The target is a DUF1876 domain-containing protein from Mycobacterium. Its site spans several strands and adjoining loops, mixing hydrophobic side chains with acidic and basic ones.

Target sequence: MTTIPDNIAPVHAPPDAIEVHDWVPRGEGLAVRVFDGTVREAAGFTIQVGGVQHENGTCRRWVGIEAAGRTVGATMEPESIRQLSAALSAAADEIEARR

The binder is an antibody Fv, starting from: VH: QVQLVQSGAEVKKPGSSVKVSCKASGGILNRRYRGWVRQAPGQGLEWVGSVIIYLGKTNYARKFQGRVTITADKSSNIAYMELTSLRFEDTAVYYCARLNRGFPPPDDPDLRRRKDVWGQGTTVTVSS VL: QSALTQPPSASGSPGQSVTISCTGTYNDVGLLDRVSWYQQHAGKVPKLMIFEVNIRPSGVPDRFSGSKSGNTASLTVSGLQAEDEADYYCSSYDSILSMPVFGGGTKLTVL

Backbone model:
Amino acid sequence: MTTIPDNIAPVHAPPDAIEVHDWVPRGEGLAVRVFDGTVREAAGFTIQVGGVQHENGTCRRWVGIEAAGRTVGATMEPESIRQLSAALSAAADEIEARR
Amino acid sequence: QVQLVQSGAEVKKPGSSVKVSCKASGGILNRRYRGWVRQAPGQGLEWVGSVIIYLGKTNYARKFQGRVTITADKSSNIAYMELTSLRFEDTAVYYCARLNRGFPPPDDPDLRRRKDVWGQGTTVTVSS
Amino acid sequence: QSALTQPPSASGSPGQSVTISCTGTYNDVGLLDRVSWYQQHAGKVPKLMIFEVNIRPSGVPDRFSGSKSGNTASLTVSGLQAEDEADYYCSSYDSILSMPVFGGGTKLTVL
Repeated sequence: MTTIPDNIAPVHAPPDAIEVHDWVPRGEGLAVRVFDGTVREAAGFTIQVGGVQHENGTCRRWVGIEAAGRTVGATMEPESIRQLSAALSAAADEIEARR
Repeated sequence: QVQLVQSGAEVKKPGSSVKVSCKASGGILNRRYRGWVRQAPGQGLEWVGSVIIYLGKTNYARKFQGRVTITADKSSNIAYMELTSLRFEDTAVYYCARLNRGFPPPDDPDLRRRKDVWGQGTTVTVSS
Repeated sequence: QSALTQPPSASGSPGQSVTISCTGTYNDVGLLDRVSWYQQHAGKVPKLMIFEVNIRPSGVPDRFSGSKSGNTASLTVSGLQAEDEADYYCSSYDSILSMPVFGGGTKLTVL
């Protein structure tokens, strides 16, 4: 197993980051750190953007949802988020179509 | 590594107020949750309140509502806790903390092993 | 008066296991998996030992473990060592108050 490098060159925080956390060693791979993006509130849900940044600067992002302090479902990447959004919209349309 | 550095000890009279600062050092963005916890001599930990710094959204423990104001300077990574109408029982060490409130990556559980960051504490003594 | 109930003290001999309980309600301990445990040595700041019921942060020895059943969470310290002598606090998220709550603390003595 490899260790985290002794001196990591400075990496700029992601431009959308609101908060960053400590670097975590990844064996032979690049070190990684979690960062937090924005929070949105809608209909009693809290919707949070999260991400991870590698020491080479590349990032990966996801969305988490909470209600009443409880995590709701798995974290999602953009395609899954858009599928959920479409399903919710369709359910709303079905209800509105009833008279 | 991020450190939370708090302002120095304070001695206050009953009825006055105290404002404790908490600065994140190390040049790291620190604009989400900042919590405040206190500990009276020989007593346990007690939640005071928190702020989401970039939103200015606060949440106060019921016991302190009306007496506590938590604020933050969005540009300088400094949070403040002000407690008014001080009483003898407000004598305590006041800690600020950056609590880990984010969501870990869905396929990397090792990142769930993150640590909180705590300030060194600020002793507030209320005496006449 | 603390929101979560812990025994005021616990003790064990080196090498033994000790379990510290933390009892709350459905709305703080039972409902969510957000129980944390903090260790505090005299004169020091609290250190997070367990979060989300049973997850150890980096650098915490695996002889510290957590569990939950119903409205009671437990911290178990196995292979007890002298340096484990400290105060231990549980904390959880109260879903009604939308904030953390703490237990009253347990003083662990290593005999």

Numbering runs sequentially along each chain, without an antibody numbering scheme. All structures and binding changes here are computed predictions, not experimental observations. Each trial mutates the best design so far and is compared with it.

How should heavy-chain Arg32 to Asp with heavy-chain Gly102 to Leu rank in predicted binding? Below the starting design. In CDR-H1, Arg32 forms a salt bridge with target Asp36 and lies against Ile18 and Glu19, while Gly102 in CDR-H3 skims the target's Asp36 and Gln48. The variant cannot be placed reliably, so repulsion between Asp32 and the target's acids is only a guess.

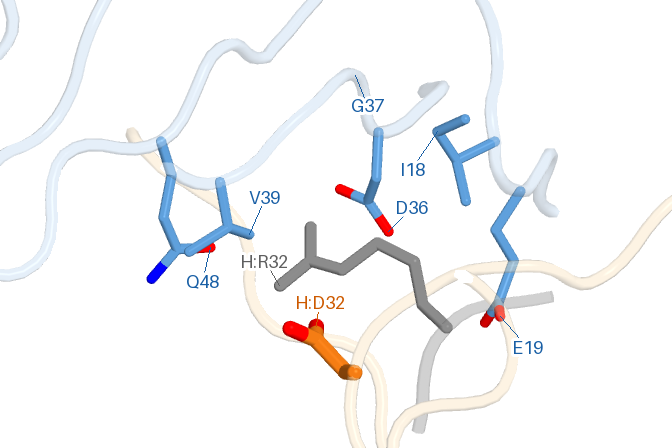
Heavy-chain Arg32 to Asp, overlaid on the earlier pose near target Ile18, Glu19 and Asp36, with the old side chain gray, the new orange and target residues blue. Only one of the repeated predictions is pictured each time, with dashes for its possible hydrogen bonds; only those that persist from model to model count as bonds in the text.

Is heavy-chain Arg32 to Leu with light-chain Asp94 to Glu tolerated without loss of predicted affinity? Yes, it even improves, and both mutations are kept. Leu32 gives up the salt bridge but still rests against target Ile18, Glu19 and Asp36, adding a backbone hydrogen bond to Glu19. In CDR-L3, Glu94 makes only faint contact, but neighboring Ser95 and Ile96 gain holds on target Glu66 and on Val39 and Thr46, respectively.

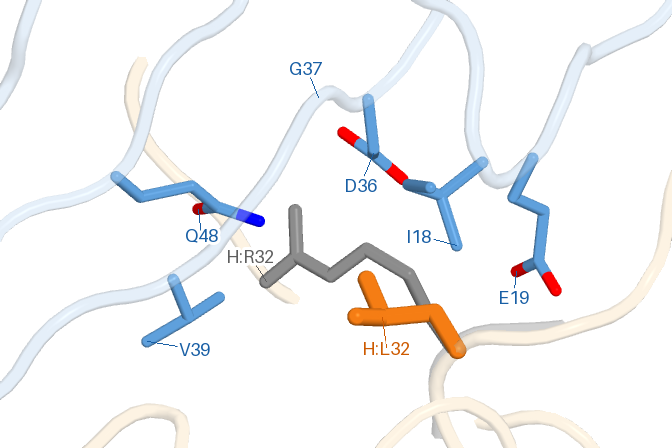
Heavy-chain Arg32 to Leu beside target Ile18, Glu19 and Asp36.

Does heavy-chain Arg98 to Tyr compromise modelled recognition of the target? Yes. At the base of CDR-H3, Arg98 pairs with target Glu19 and hydrogen-bonds to His21. Tyrosine hydrogen-bonds to Glu19 but lacks the charge, and CDR-H1 loses backbone bonds to the same strand. Arginine probably helps anchor this region.

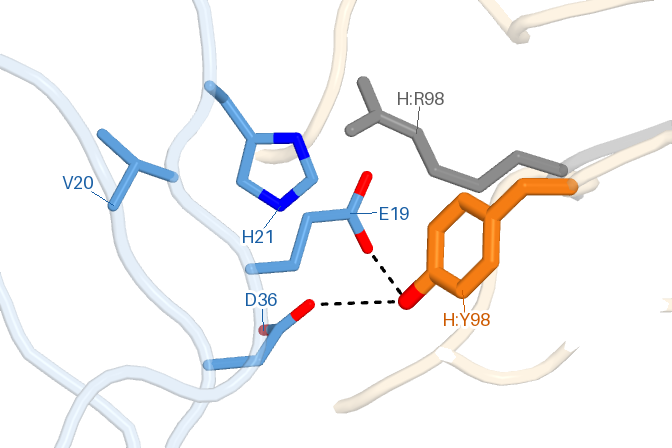
Heavy-chain Arg98 to Tyr near target Glu19 and His21.

Where does heavy-chain Tyr54 to Leu with light-chain Leu31 to Met rank in predicted binding? Below the best design so far. Tyr54 in CDR-H2 covers target Ile18 and Thr38 and hydrogen-bonds to the Val39 backbone; leucine, with no hydroxyl, retains only Ile18. Met31 in CDR-L1 loses leucine's contact with target Arg70. Either loss could be responsible.

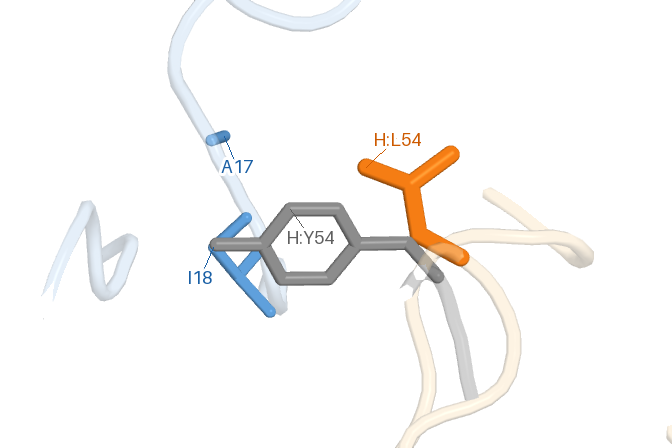
Heavy-chain Tyr54 to Leu near target Ala17 and Ile18, with the old binder overlaid on the new pose.

Can heavy-chain Leu32 to Arg be made without losing predicted affinity? No, affinity falls. The salt bridge to target Asp36 returns, but the backbone bond to Glu19 goes. With light-chain Glu94 unchanged, this reversal isolates leucine's benefit: a compact hydrophobic group beside target Ile18 appears to be worth more than the charge pair.

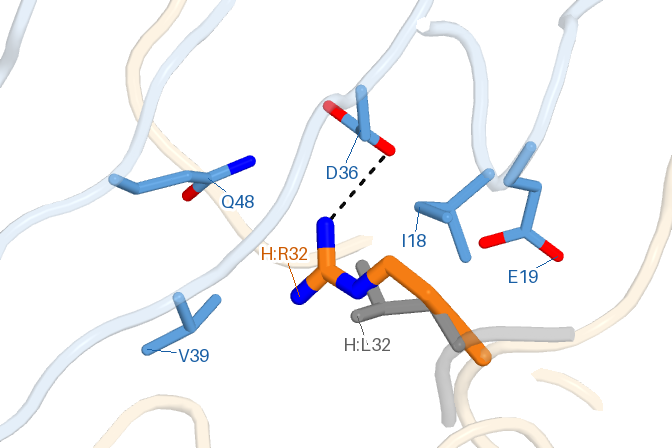
Heavy-chain Leu32 to Arg beside target Ile18, Glu19 and Asp36.

Does heavy-chain Arg112 to Tyr compromise recognition in the model? No, recognition improves, and the mutation is carried forward. This CDR-H3 arginine has no stable partner, whereas tyrosine settles against target Val34, plausibly burying hydrophobic surface. Heavy-chain Phe103 also gains a backbone bond to target Trp62, although light-chain Leu31 and Leu32 slip off target Arg70.

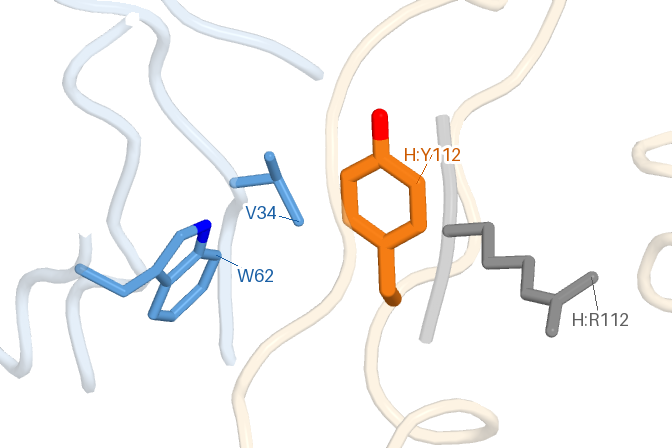
Heavy-chain Arg112 to Tyr near target Val34 and Trp62.

How should heavy-chain Phe103 to Ile with light-chain Gly30 to Tyr rank in predicted binding? Below the best design so far. The Phe103 ring in CDR-H3 spreads across target Gln48, Gly64, Ile65, Glu66, Thr71 and Thr75. Isoleucine manages only Gly64 and a backbone bond to Gln48. Light-chain Tyr30 reaches target Arg70, so the lost ring coverage is the likelier cause, though neither mutation is isolated.

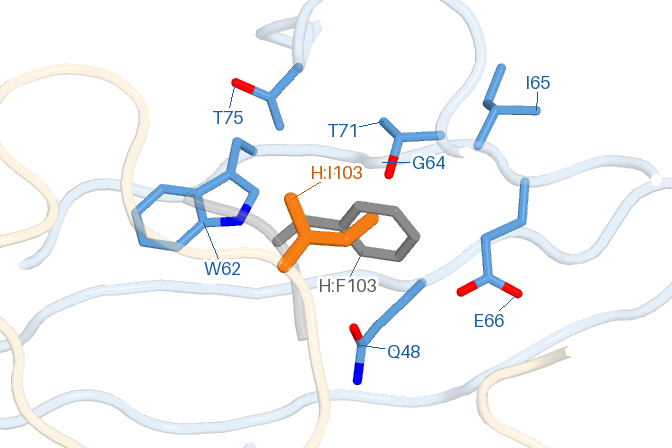
Heavy-chain Phe103 to Ile over target Gln48, Gly64, Ile65 and Glu66.

Is heavy-chain Asp107 to Tyr with light-chain Ile96 to Tyr tolerated without loss of predicted affinity? No, the loss is large. In CDR-H3, Tyr107 exchanges a salt bridge with target Arg60 for looser, uncharged contact with Arg60, Trp62 and Glu77. Light-chain Tyr96 holds target Glu66 but loses isoleucine's fit against Val39, Thr46 and Gln48. Both changes may contribute.

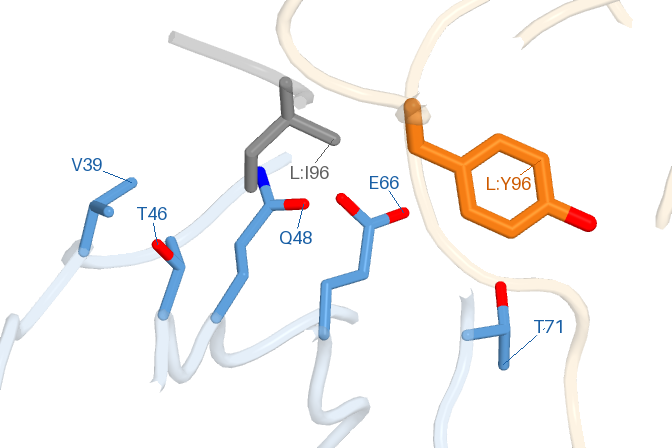
Light-chain Ile96 to Tyr near target Val39, Thr46, Gln48 and Glu66.

Does light-chain Ile96 to Ala compromise predicted recognition? Yes. The backbone bond to target Glu66 survives, but the side-chain contacts with Val39, Thr46, Gln48 and Glu66 vanish. Since the larger tyrosine also misses most of this patch, isoleucine's branched shape seems to matter more than bulk alone.

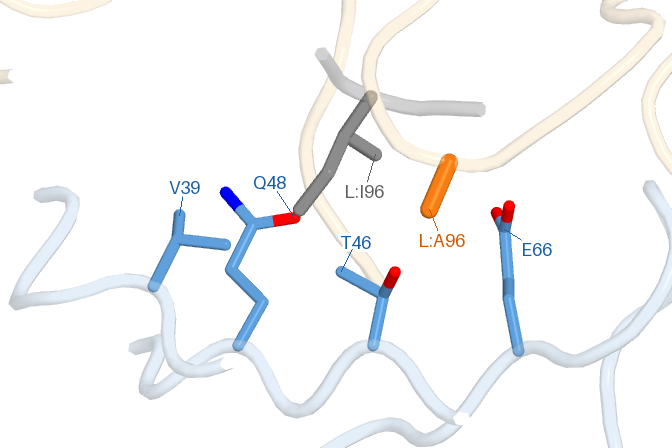
Light-chain Ile96 to Ala near target Val39, Thr46, Gln48 and Glu66.

Where does heavy-chain Pro106 to Asn with light-chain Gly30 to Val fall in predicted binding? About level with the best design so far, so neither mutation is kept. Asn106 in CDR-H3 trades proline's contacts with target Trp62, Thr75 and Glu77 for Ala74, while light-chain Val30 presses more firmly on target Gly69 and Arg70. The effects may cancel, or both may be small.

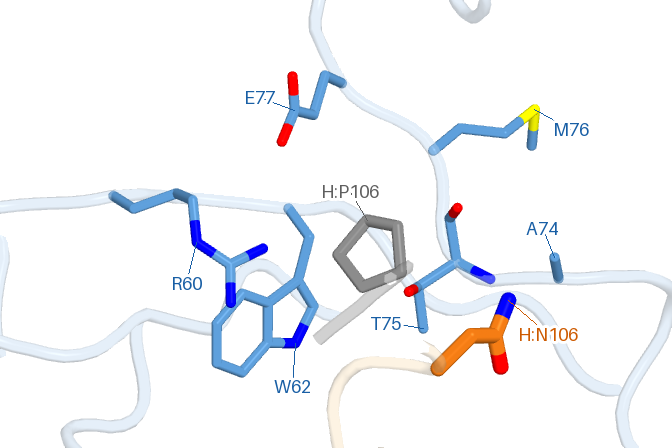
Heavy-chain Pro106 to Asn near target Trp62, Ala74, Thr75 and Glu77.

Is heavy-chain Asp107 to Trp tolerated without a drop in predicted affinity? No, affinity is lost. Tryptophan lies against target Val52, Arg60 and Trp62, but the Arg60 salt bridge disappears, as does heavy-chain Phe103's backbone bond to Trp62. Together with the tyrosine variant, this suggests that a small acid serves better here than an aromatic ring.

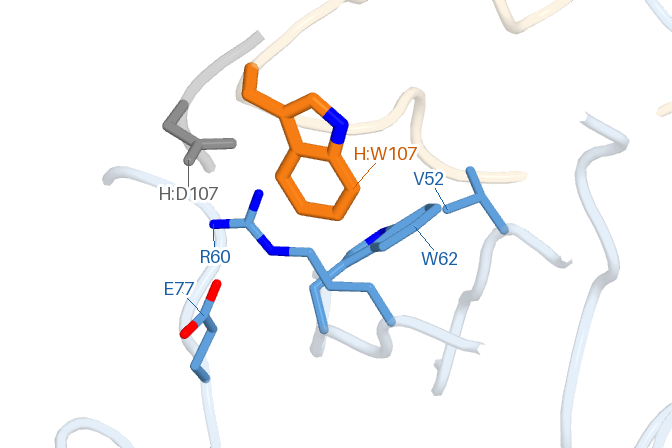
Heavy-chain Asp107 to Trp near target Val52, Arg60 and Trp62.

Does heavy-chain Gly102 to Tyr compromise modelled recognition? Yes. Despite its size, tyrosine only grazes target Asp36 and Gln48, and heavy-chain Tyr112 leaves target Val34. Glycine may permit a loop shape that larger residues disturb, which would also fit the earlier variant carrying Leu102.

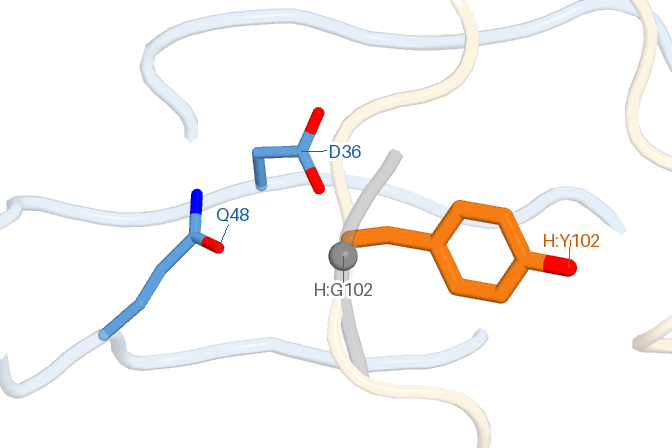
Heavy-chain Gly102 to Tyr near target Asp36 and Gln48.

How should heavy-chain Tyr33 to Val with heavy-chain Tyr112 to Asn rank in predicted binding? Far below the best design so far. Small, polar Asn112 hardly reaches target Val34. Val33 loses tyrosine's faint contact with target Glu19, and nearby heavy-chain Leu29 lets go of target Val20. Tyr33 may support the shape of CDR-H1, but the two effects cannot be separated.

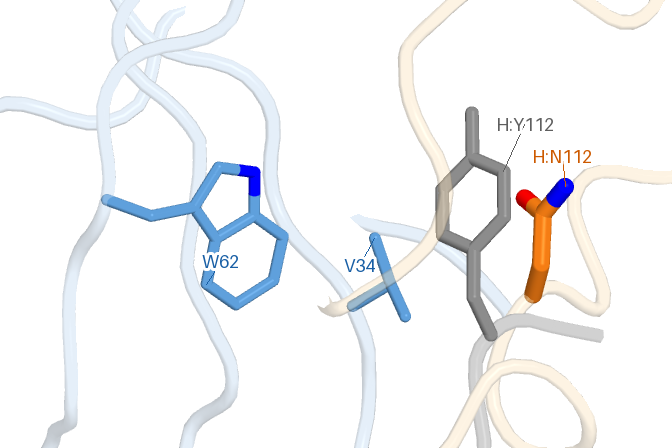
Heavy-chain Tyr112 to Asn near target Val34 and Trp62.

Is heavy-chain Leu29 to Asn with heavy-chain Pro106 to Thr tolerated without loss of predicted affinity? Yes, it improves, and both mutations are kept. Asn29 hydrogen-bonds to the target's Ala17 backbone and touches Ile18. Its own backbone pairs with Glu19, while heavy-chain Ile28 takes over Leu29's pairing with target Val20. Thr106 leaves target Trp62 and Glu77, resting on Ala74 and bonding to the backbone and side chain of Thr75. Both polar residues find partners, so either could explain the gain.

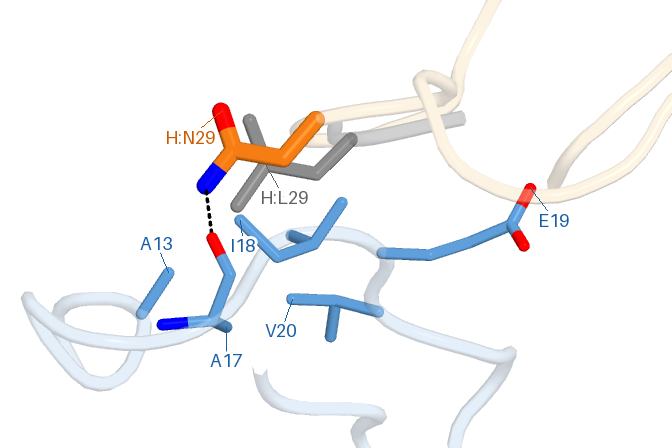
Heavy-chain Leu29 to Asn along target Ala17, Ile18, Glu19 and Val20.

Does light-chain Ser95 to Phe with light-chain Ile96 to Pro compromise predicted recognition? Yes, severely. Phe95 touches target Glu66, Ala68 and Gly69 but cannot make serine's hydrogen bond to Glu66. Pro96 has no backbone NH to donate and loses both the Glu66 bond and the Val39 patch. Light-chain Leu97 also leaves target Glu41 and Thr46, suggesting wider disruption of CDR-L3.

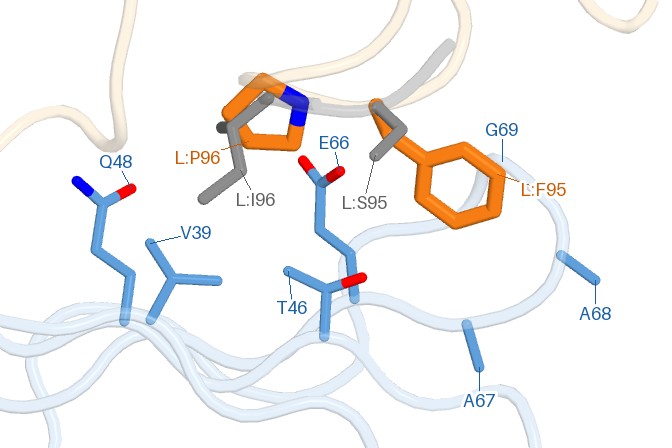
Light-chain Ser95 to Phe and Ile96 to Pro near target Val39, Thr46, Glu66 and Gly69.

Where does heavy-chain Arg31 to Lys with light-chain Met99 to Pro rank in predicted binding? Below the best design so far. Arg31 only brushes target Ala17, Ile18 and Glu19, and lysine actually adds a backbone bond to Glu19. Neither light-chain Met99 nor Pro99 stays in contact with the target. These contacts do not explain the decline.

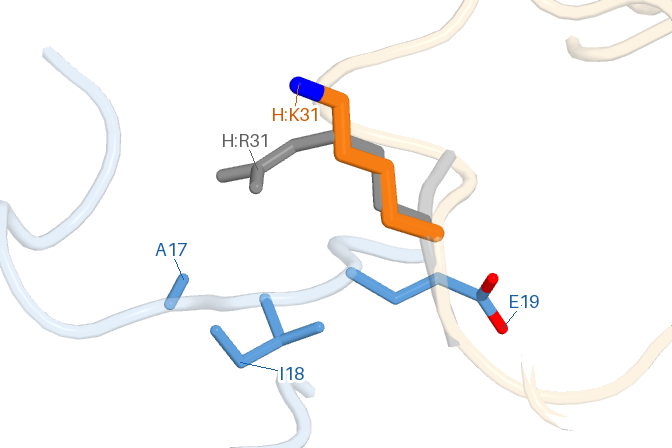
Heavy-chain Arg31 to Lys near target Ala17, Ile18 and Glu19.

Is heavy-chain Arg113 to Tyr with light-chain Ser95 to Asn tolerated without loss of predicted affinity? No, affinity falls. In CDR-H3, Tyr113 gives up arginine's contact with target Val24 and scarcely reaches Val34, while heavy-chain Arg114 loses its bond to target His21. Light-chain Asn95 touches target Glu66 without serine's hydrogen bond. Either mutation could account for the loss.

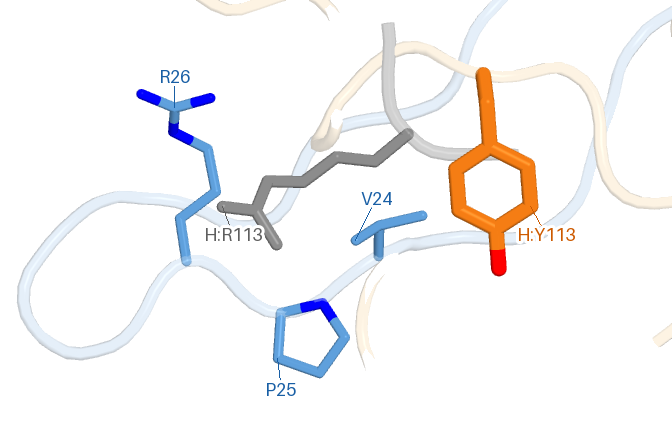
Heavy-chain Arg113 to Tyr near target Val24, Pro25 and Arg26.

The best design overall carries heavy-chain Leu29 to Asn, Arg32 to Leu, Pro106 to Thr and Arg112 to Tyr, plus light-chain Asp94 to Glu. It is predicted to bind far better than the start, with moderate confidence in the modelled interface.

Final sequence: VH: QVQLVQSGAEVKKPGSSVKVSCKASGGINNRLYRGWVRQAPGQGLEWVGSVIIYLGKTNYARKFQGRVTITADKSSNIAYMELTSLRFEDTAVYYCARLNRGFPPTDDPDLYRRKDVWGQGTTVTVSS VL: QSALTQPPSASGSPGQSVTISCTGTYNDVGLLDRVSWYQQHAGKVPKLMIFEVNIRPSGVPDRFSGSKSGNTASLTVSGLQAEDEADYYCSSYESILSMPVFGGGTKLTVL

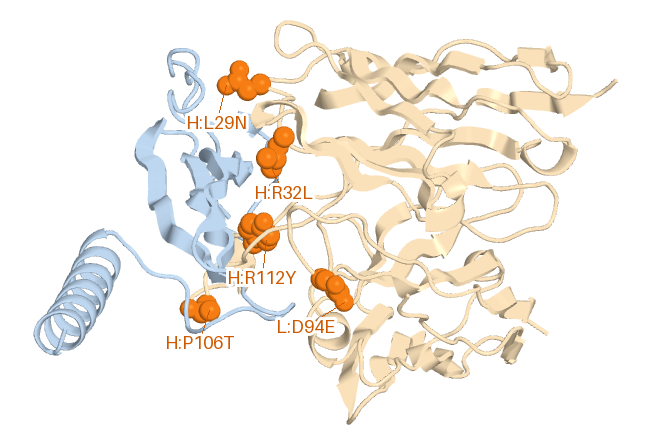
The whole final complex, with the target pale blue, the binder pale orange and side chains that differ from the start as orange spheres.

Against this target, the predictions favor shape-matched nonpolar contacts: heavy-chain Leu32 beside target Ile18, heavy-chain Tyr112 on target Val34 and Trp62, and light-chain Ile96 against target Val39 and Thr46. They also favor heavy-chain Arg98 near target Glu19 and His21, heavy-chain Asp107 opposite target Arg60, and a glycine at heavy-chain 102.

Paired mutations give less direct support to the rings of heavy-chain Tyr54 and Phe103, and to small hydrogen-bonding side chains: heavy-chain Asn29 at the target's Ala17 backbone, heavy-chain Thr106 at target Thr75, and light-chain Ser95 at target Glu66.

The predictions disfavor charge at heavy-chain 32, aromatic rings at heavy-chain 98, 102 and 107, and alanine, tyrosine or proline at light-chain 96. A salt bridge or a larger side chain seems to help only where it preserves the surrounding fit.